# Reading a minibinder's interface with a MurNAc-LAA domain

The target is a MurNAc-LAA domain-containing protein from Bacillota: MRKKTLKYMIVTVGTLLIATRLFQQKAPAYDKCEVILDAGHGGQDSGAVYGGFMEKDFNLEMAHEVRRCLEQKGIKVHMTRYKDEALGENELSDLKRRVQLANHTSCKYFVSLHANASNNHLAHGFEIYTNKKGTALANAVSAALATQKDIRNNGVFDGNRLYVVRNTLMNSILIEVGYLDQTTDKQILNHPDKRKALAKLIAEGIFQEMKNCD

The starting design is a 64-residue minibinder: MSLDFIKRLASENHFFEVRRRPTGGLLIYVARGDRVYVYRADGDNVTLVRTISWDEFSRERRLL

Here is the predicted structure of the unmutated complex.
Amino acid sequence: MRKKTLKYMIVTVGTLLIATRLFQQKAPAYDKCEVILDAGHGGQDSGAVYGGFMEKDFNLEMAHEVRRCLEQKGIKVHMTRYKDEALGENELSDLKRRVQLANHTSCKYFVSLHANASNNHLAHGFEIYTNKKGTALANAVSAALATQKDIRNNGVFDGNRLYVVRNTLMNSILIEVGYLDQTTDKQILNHPDKRKALAKLIAEGIFQEMKNCD
Amino acid sequence: MSLDFIKRLASENHFFEVRRRPTGGLLIYVARGDRVYVYRADGDNVTLVRTISWDEFSRERRLL
């Protein structure tokens, strides 16, 4: 009786271990790495706000458009948030949660999306911050964005001072897409078709880097 | 009431940013020139709790 029950228990555990191992089998060698997109701010964290323009809403729309473009290329994409929400109870716990979500993936690329602001509302253009691993990704996205002549290219910078760039373990960048409080940039960032064009260029830069590293 | 304060800021074309506090309620950063006024909102109660420079705000915004 007990010996029979133990036999079934051992066989069941063994079958479960084999099934688990089979489900953990890696995809074919040509499987593409995942991209994780990070729409900065969210919920009661508005990000920068100027003239009714909220950074958190812009960041989310950009992330969804970049995701759509990447998925059309067959790329598996995750996002740290998919809707207007905060990921933590305060600023630090929110940033930690974004990093935790990214670092618990097999994604090779982390791309955070933001919009900038300045005290005199005269600064303009896009800029990209990168960790050491992310330099090639940053350069590819910068080159793609630079084909949009309506927005100035401010360059690529060290992102070590930025929590989500410093603490993510993959090729990590943060993109300031433009200045939401500057006249020309604001008109571009608020225009639905121009937002979609910027998102397509960001996705193209990511895709070019993925091809180069395969 | 803190919602009324935020709605007024939005209608007045001021730069501001809203963050959540660890203990509940909100921090509201309002820029006027080179100064950033930091308000704490606890329900209906909005209190100025510190003033920092734009440079300090920009650095702190990115460092956490």

The site consists mostly of loops. In the starting model, the binder's first strand runs along target residues Q44 to Y50, making backbone hydrogen bonds, and also reaches target E91. The binder's second helix meets target A117 to N119 and the acidic target residues E55 and E176.

All structures and binding outcomes here are computed from modelled interfaces, not measured. Each mutant is built on the running best, initially the starting design, and edits always name binder residues.

## Mutant 1

How would you rate F16I+L26A+R59G as a modification to binding?

Prediction: Harmful, most likely. In the starting design, binder F16 lies against target V49 and pairs with its backbone, while binder L26 rests on target Q44. The mutant cannot be placed reliably, so its contacts are unknown. Smaller side chains may weaken packing, and glycine may loosen the second helix. The starting design stays.

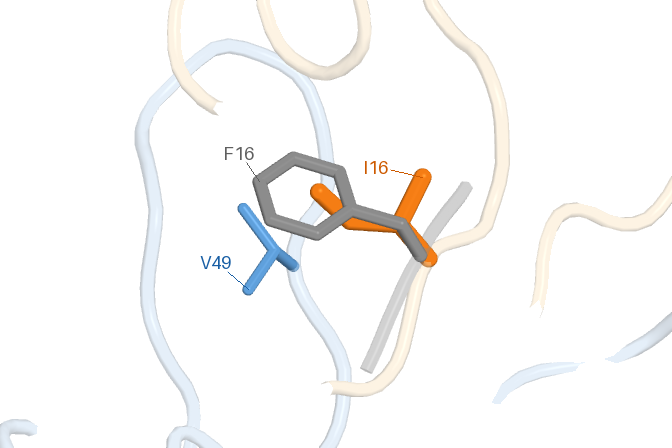
F16I beside target V49, with the old side chain gray, the new one orange and the target's residues blue. Throughout, dashed lines are the polar contacts of just the one model drawn; the discussion ignores those that don't recur across predictions.

## Mutant 2

How does E17D+W54Y+L64R fare against the target compared with the running best?

Prediction: It fares worse. Beforehand, binder E17 contacts target G47, binder W54 covers target A117, S118 and N119, and binder L64 leans on target E91. No dependable pose emerges afterward, and the loss cannot be assigned to any one edit. The set is dropped.

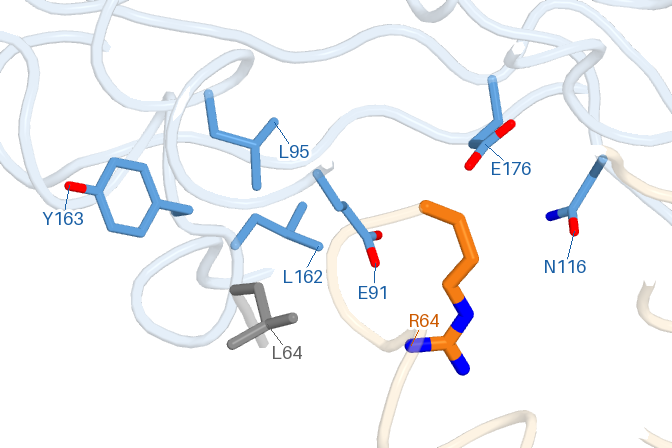
L64R laid onto the earlier design's pose, near target E91, L95 and E176.

## Mutant 3

After L64R alone, does the binder bind the target more or less avidly?

Prediction: More avidly, it seems. The binder's last residue trades leucine's contact with target E91 for packing against target H114 and a salt bridge to target E176. A long, positive side chain appears to suit this acidic spot, outweighing a few contacts lost elsewhere. This suggests that E17D, W54Y or both cause the setback in mutant 2. L64R is carried forward.

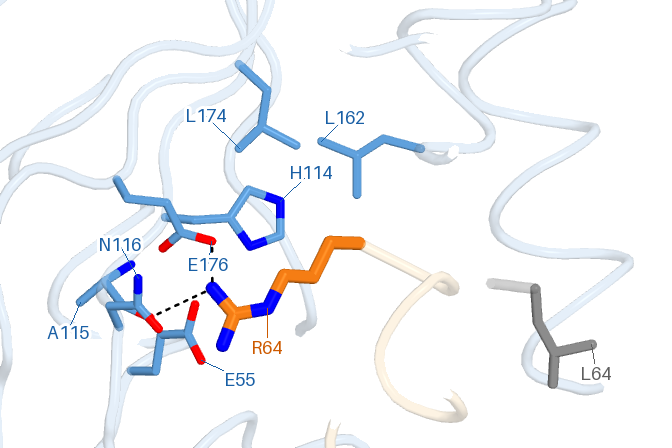
L64R among target E55, H114 and E176, with the old binder laid onto the new pose.

## Mutant 4

Is M1I+F15D+L26R+L63Y likely to make the binder stickier toward the target?

Prediction: No, likely less sticky. Binder F15 normally nestles among target A48, Y50, A117 and H121, and binder L26 touches target Q44; the other edited residues make little or no contact. Placing charges at packed positions may be costly, but the mutant's placement is too uncertain to confirm that. The running best stands.

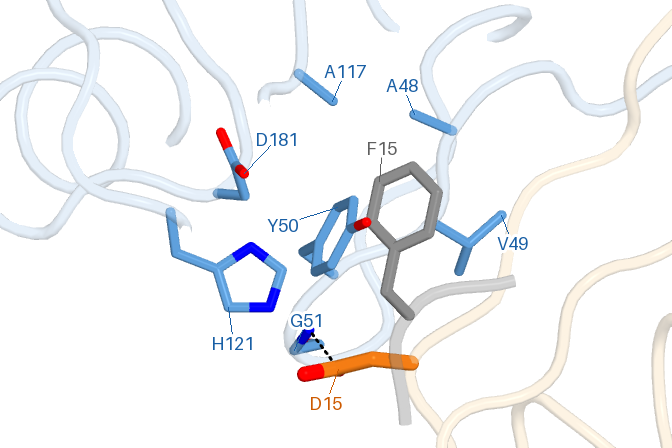
F15D with target A48, Y50, A117, H121 and D181.

## Mutant 5

How would you rate the effect of F15N+R64K on binding?

Prediction: Very harmful, most likely. Asparagine removes the ring that sits against target Y50 and its neighbours. Lysine keeps the positive charge but lacks arginine's flat, branched tip, which may matter beside target H114 and E176. No trustworthy pose results, and either edit could be responsible. Neither is kept.

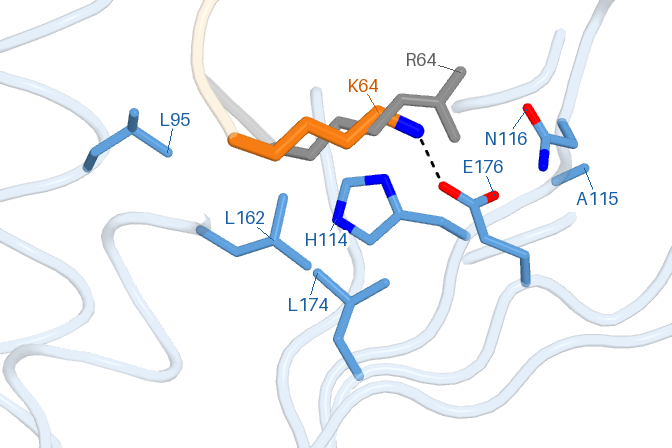
R64K with target H114, L162, L174 and E176.

## Mutant 6

How does F16S+D34L+W54Y+R61W compare with the running best?

Prediction: It fares far worse. The edits replace the ring on target V49, the tryptophan on target A117 to N119, and the arginine paired with target E55. Binder D34 only grazes target N119. Disturbing several contact regions together plausibly explains the drop, although the new contacts cannot be read with confidence. The running best is unchanged.

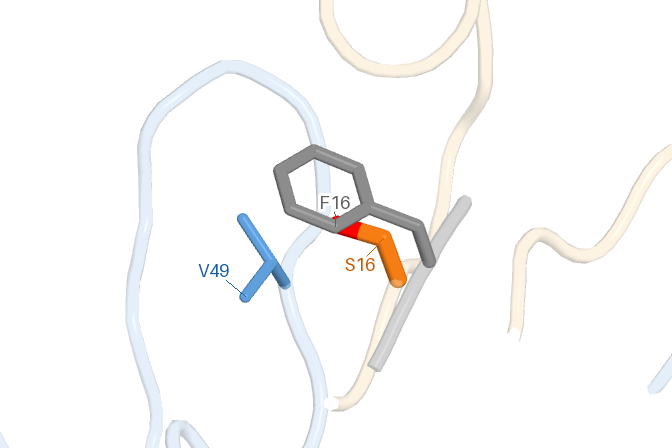
F16S laid onto the earlier design's pose, beside target V49.

## Mutant 7

After V18D+L26T+R59E+R64S, does the binder hold the target more or less avidly?

Prediction: Much less avidly, it seems. Serine cannot reproduce binder R64's salt bridge to target E176. Aspartate is a poor strand former and may unsettle the backbone bonds that binder V18 makes with target S46. Both explanations are inferences, since the mutant finds no convincing position. These edits are discarded.

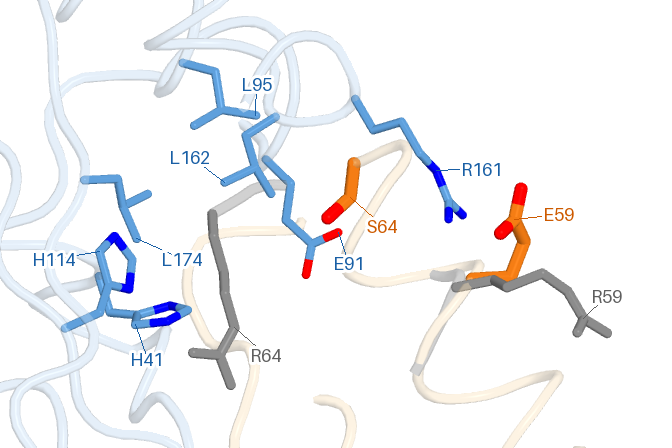
R64S+R59E laid onto the earlier design's pose, with target E91, H114 and R161.

## Mutant 8

Is L63P likely to make the binder stickier?

Prediction: No, likely less sticky. Leucine only brushes target L95, and proline makes similarly faint contact with target L95 and R161 to V164. The contacts do not explain the loss; proline's rigid backbone may restrict how neighbouring binder R64 sits. Leucine stays.

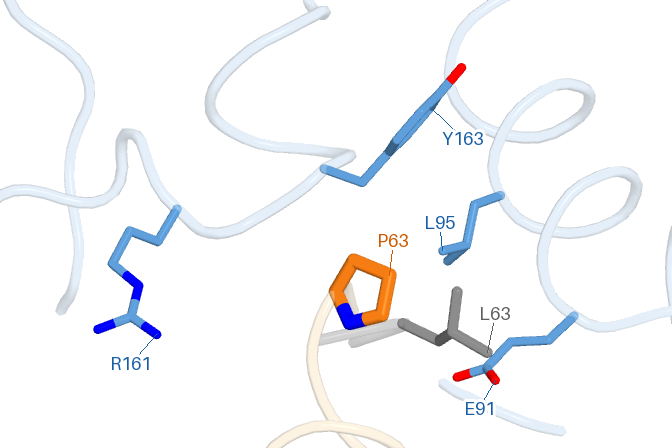
L63P with target E91, L95, R161 and Y163.

## Mutant 9

How would you rate E17W+V18L+R19Q+R62E as a change to binding?

Prediction: Neutral, most likely. Binder W17 replaces a like-charge encounter with target D45 by a hydrogen bond, and binder L18 preserves the backbone bonds to target S46. Binder Q19 gives up the salt bridge to target E91, which binder R61 takes over while leaving target E55. Binder E62 pairs with target R161. Gains and losses may cancel, and the running best remains.

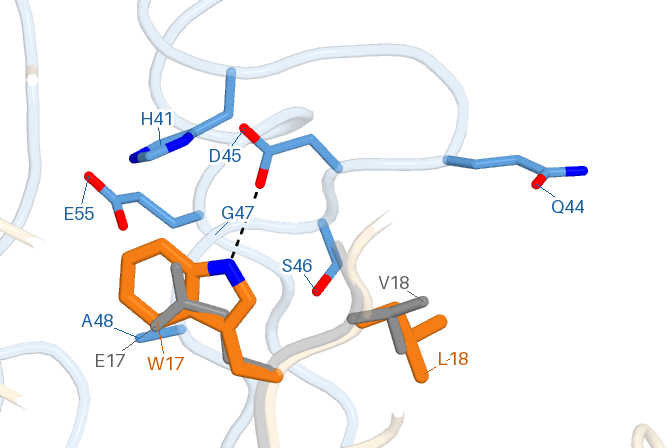
E17W+V18L with target H41, D45, S46, G47 and A48.

## Mutant 10

How does R20L fare against the target compared with the running best?

Prediction: It fares about equally. Leucine retains the contact with target Q44 but loses arginine's hydrogen bond to the backbone of target G88. Elsewhere, binder L63 gains a backbone bond with target Y163, and binder R64 exchanges its salt bridge to target E176 for packing against target H41 and L95. The trade appears even, and the edit is not adopted here.

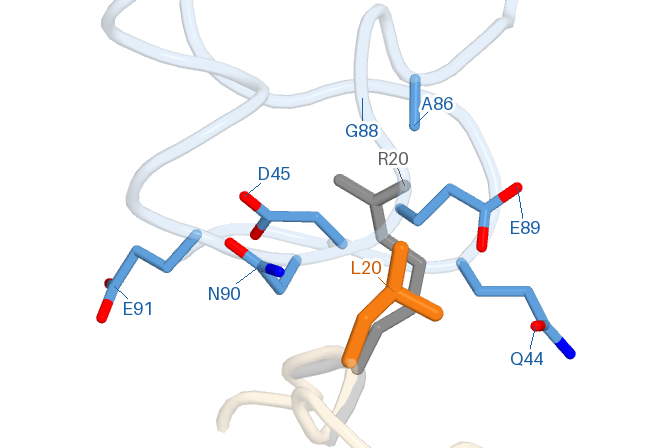
R20L with target Q44, G88, E89 and N90.

## Mutant 11

After H14G+R21A, does the binder bind more or less avidly?

Prediction: More avidly, it seems. Both binder positions remain peripheral: 14 skims target V49 and Y50, and now G51 too, while 21 shifts its light touch from target E89 to N90. Binder F15 loses its packing against target Y50. These contacts offer no clear reason for the gain, though smaller residues may help the strand settle. Both edits join the running best.

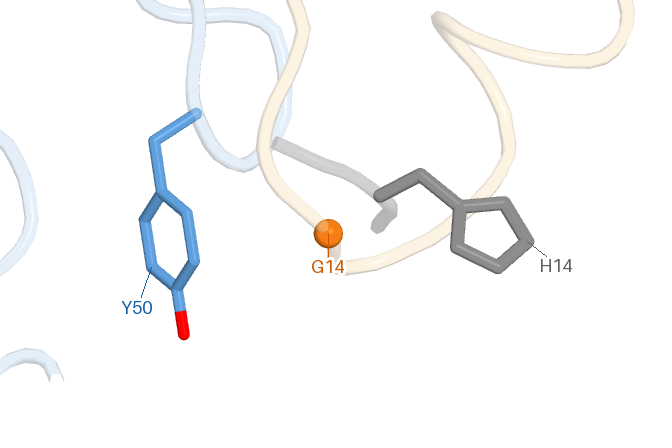
H14G beside target Y50.

## Mutant 12

Is E12Y+D34T+W54L+R62Y likely to make the binder stickier toward the target?

Prediction: No, likely far less sticky. In the running best, binder R62 bonds to target N116 and E176, and binder W54 spans target A117 to N119. Binder E12 and D34 hardly reach the target. Losing the broad tryptophan ring or the charge pair could matter, but there is no reliable pose to check. Nothing is carried forward.

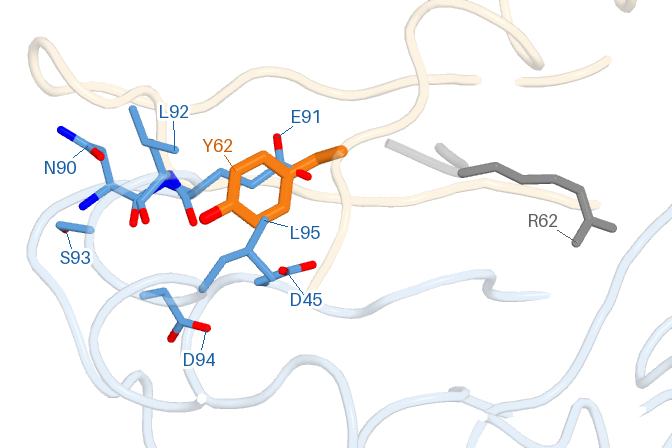
R62Y laid onto the earlier design's pose, near target D45, E91, D94 and L95.

## Mutant 13

How would you rate F15S+R20E+A21R+R59A as a modification to binding?

Prediction: Very harmful, most likely. Binder R20 donates hydrogen bonds to the backbone of target G88 and E89. Glutamate cannot do this and may be repelled by that acidic loop, while serine removes the ring lying on target A48 and A117. The new arrangement is unresolved, so neither cause is established. The running best holds.

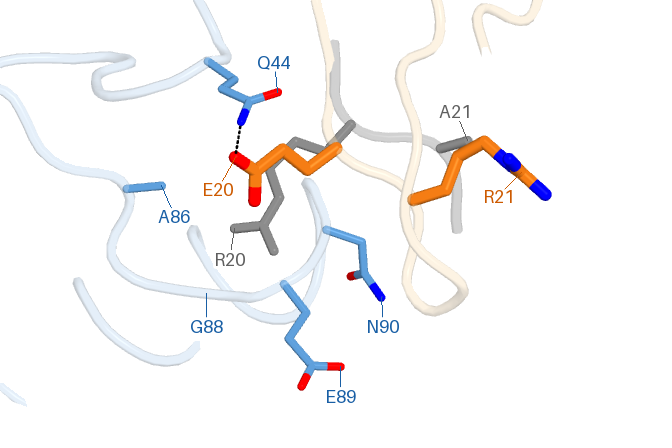
R20E+A21R with target Q44, G88, E89 and N90.

## Mutant 14

Briefly, how does I6F+F15H+F16Y+W54Y fare beside the running best?

Prediction: It fares worse. Binder H15 gains a hydrogen bond to the backbone of target S118, and binder Y16 keeps phenylalanine's contacts with target V49. Binder Y54 still touches target S118 and N119 but swaps packing on target A117 for a bond to its backbone. Binder position 6 makes no lasting target contact. The loss is not obvious from these contacts, and the set is dropped.

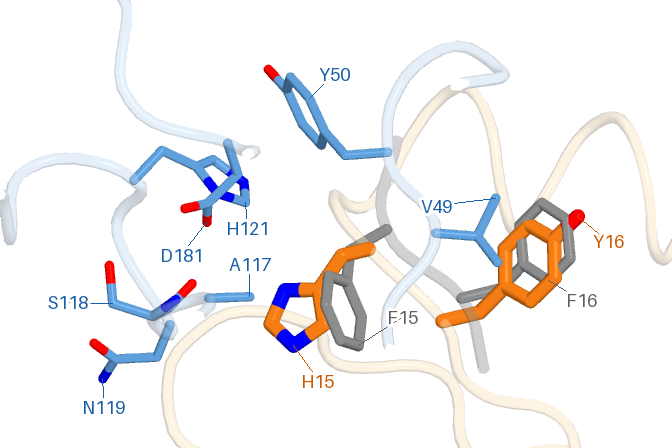
F15H+F16Y with target V49, Y50, A117 and S118.

## Mutant 15

After F15Q+F16Y+R20L+A31V, does the binder bind the target more or less avidly?

Prediction: More avidly, it seems. Where phenylalanine lies on target A48 and A117, binder Q15 rests on target Y50 and hydrogen-bonds to target H121 and the S118 backbone. Binder Y16 holds target V49, binder L20 packs against target E89 and N90 without arginine's hydrogen bonds, and binder V31 newly reaches target N119.

Hydrogen bonds also appear from binder G14, G33 and R61 to target G51, N119 and N116, respectively. Glutamine's reach and valine's added bulk may help, but neither is tested alone. All four edits are kept.

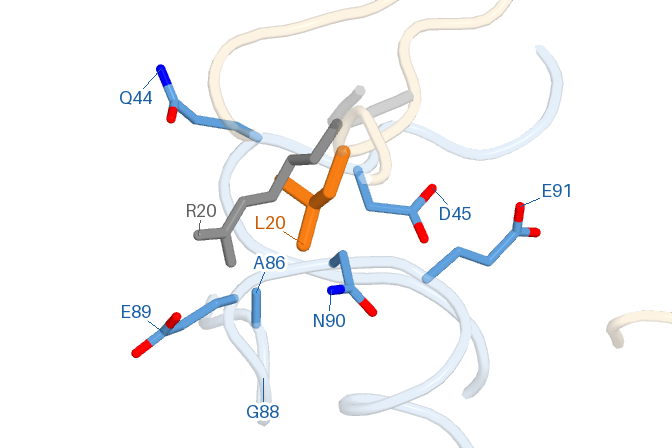
R20L with target Q44, E89, N90 and E91.

## Mutant 16

Is S53T+E60I+R62E likely to make the binder stickier?

Prediction: Yes, likely stickier. Binder positions 53 and 60 have no persistent target contact before or after. Binder E62 settles against target R161, which arginine only grazes, while binder V18 and L63 gain packing on target S46 and L95, respectively. Removing a positive charge beside target R161 may help, although R62E also appears in the neutral mutant 9 and is never isolated. All three edits are kept.

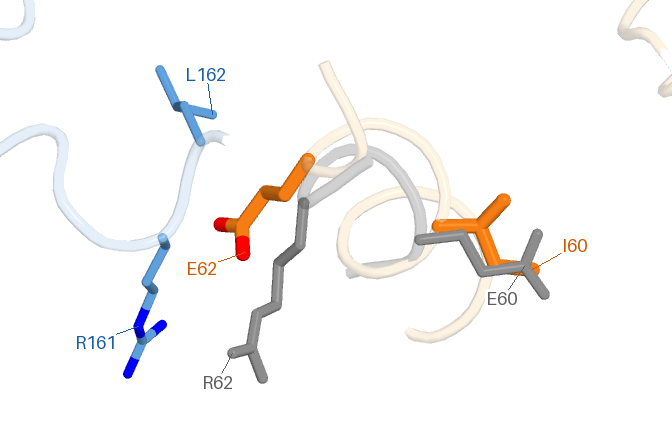
R62E+E60I with target R161 and L162.

## The final design and what the target favors

Mutant 16 is the overall best, predicted to bind far better than the starting design. It carries H14G+F15Q+F16Y+R20L+R21A+A31V+S53T+E60I+R62E+L64R.

Its sequence is: MSLDFIKRLASENGQYEVRLAPTGGLLIYVVRGDRVYVYRADGDNVTLVRTITWDEFSRIRELR

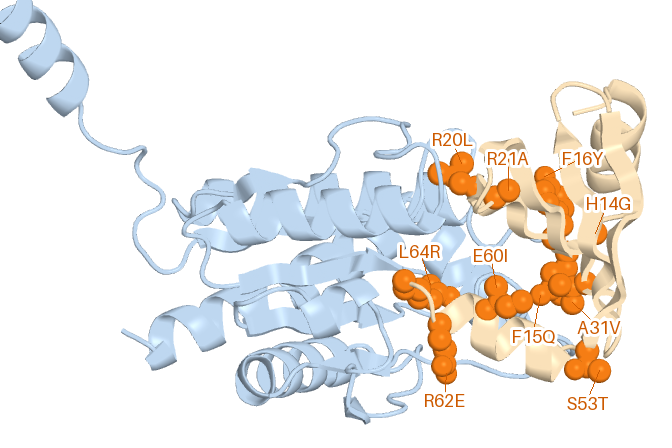
The whole final complex, with the target pale blue, the binder pale orange and side chains that differ from the start as orange spheres.

The predictions favor backbone pairing from binder positions 14, 16, 18 and 20 to target G51, V49, S46 and E91, respectively. The best design uses glycine at 14, an aromatic ring at 16 and aliphatic side chains at 18 and 20. Between them, binder Q15 supplies hydrogen bonds to target S118 and H121, and binder R19 pairs with target E91.

Arginine at binder position 64 has the clearest support, as the only edit predicted to help on its own. In the final model it bridges target E55 and E176, lies against target H114, L162 and L174, and bonds through its backbone to target Y163 and V164. The predictions also favor designs with tryptophan at binder position 54 over target A117 to N119, valine at 31 near target N119, glutamate at 62 beside target R161, and leucines at 26 and 63 against target Q44 and L95.

They disfavor proline at binder position 63. Every mutant that replaces binder L26, W54 or R64 is also predicted to bind worse, as are those placing an acidic residue at 15, 18 or 20, although these warnings all come from combined edits.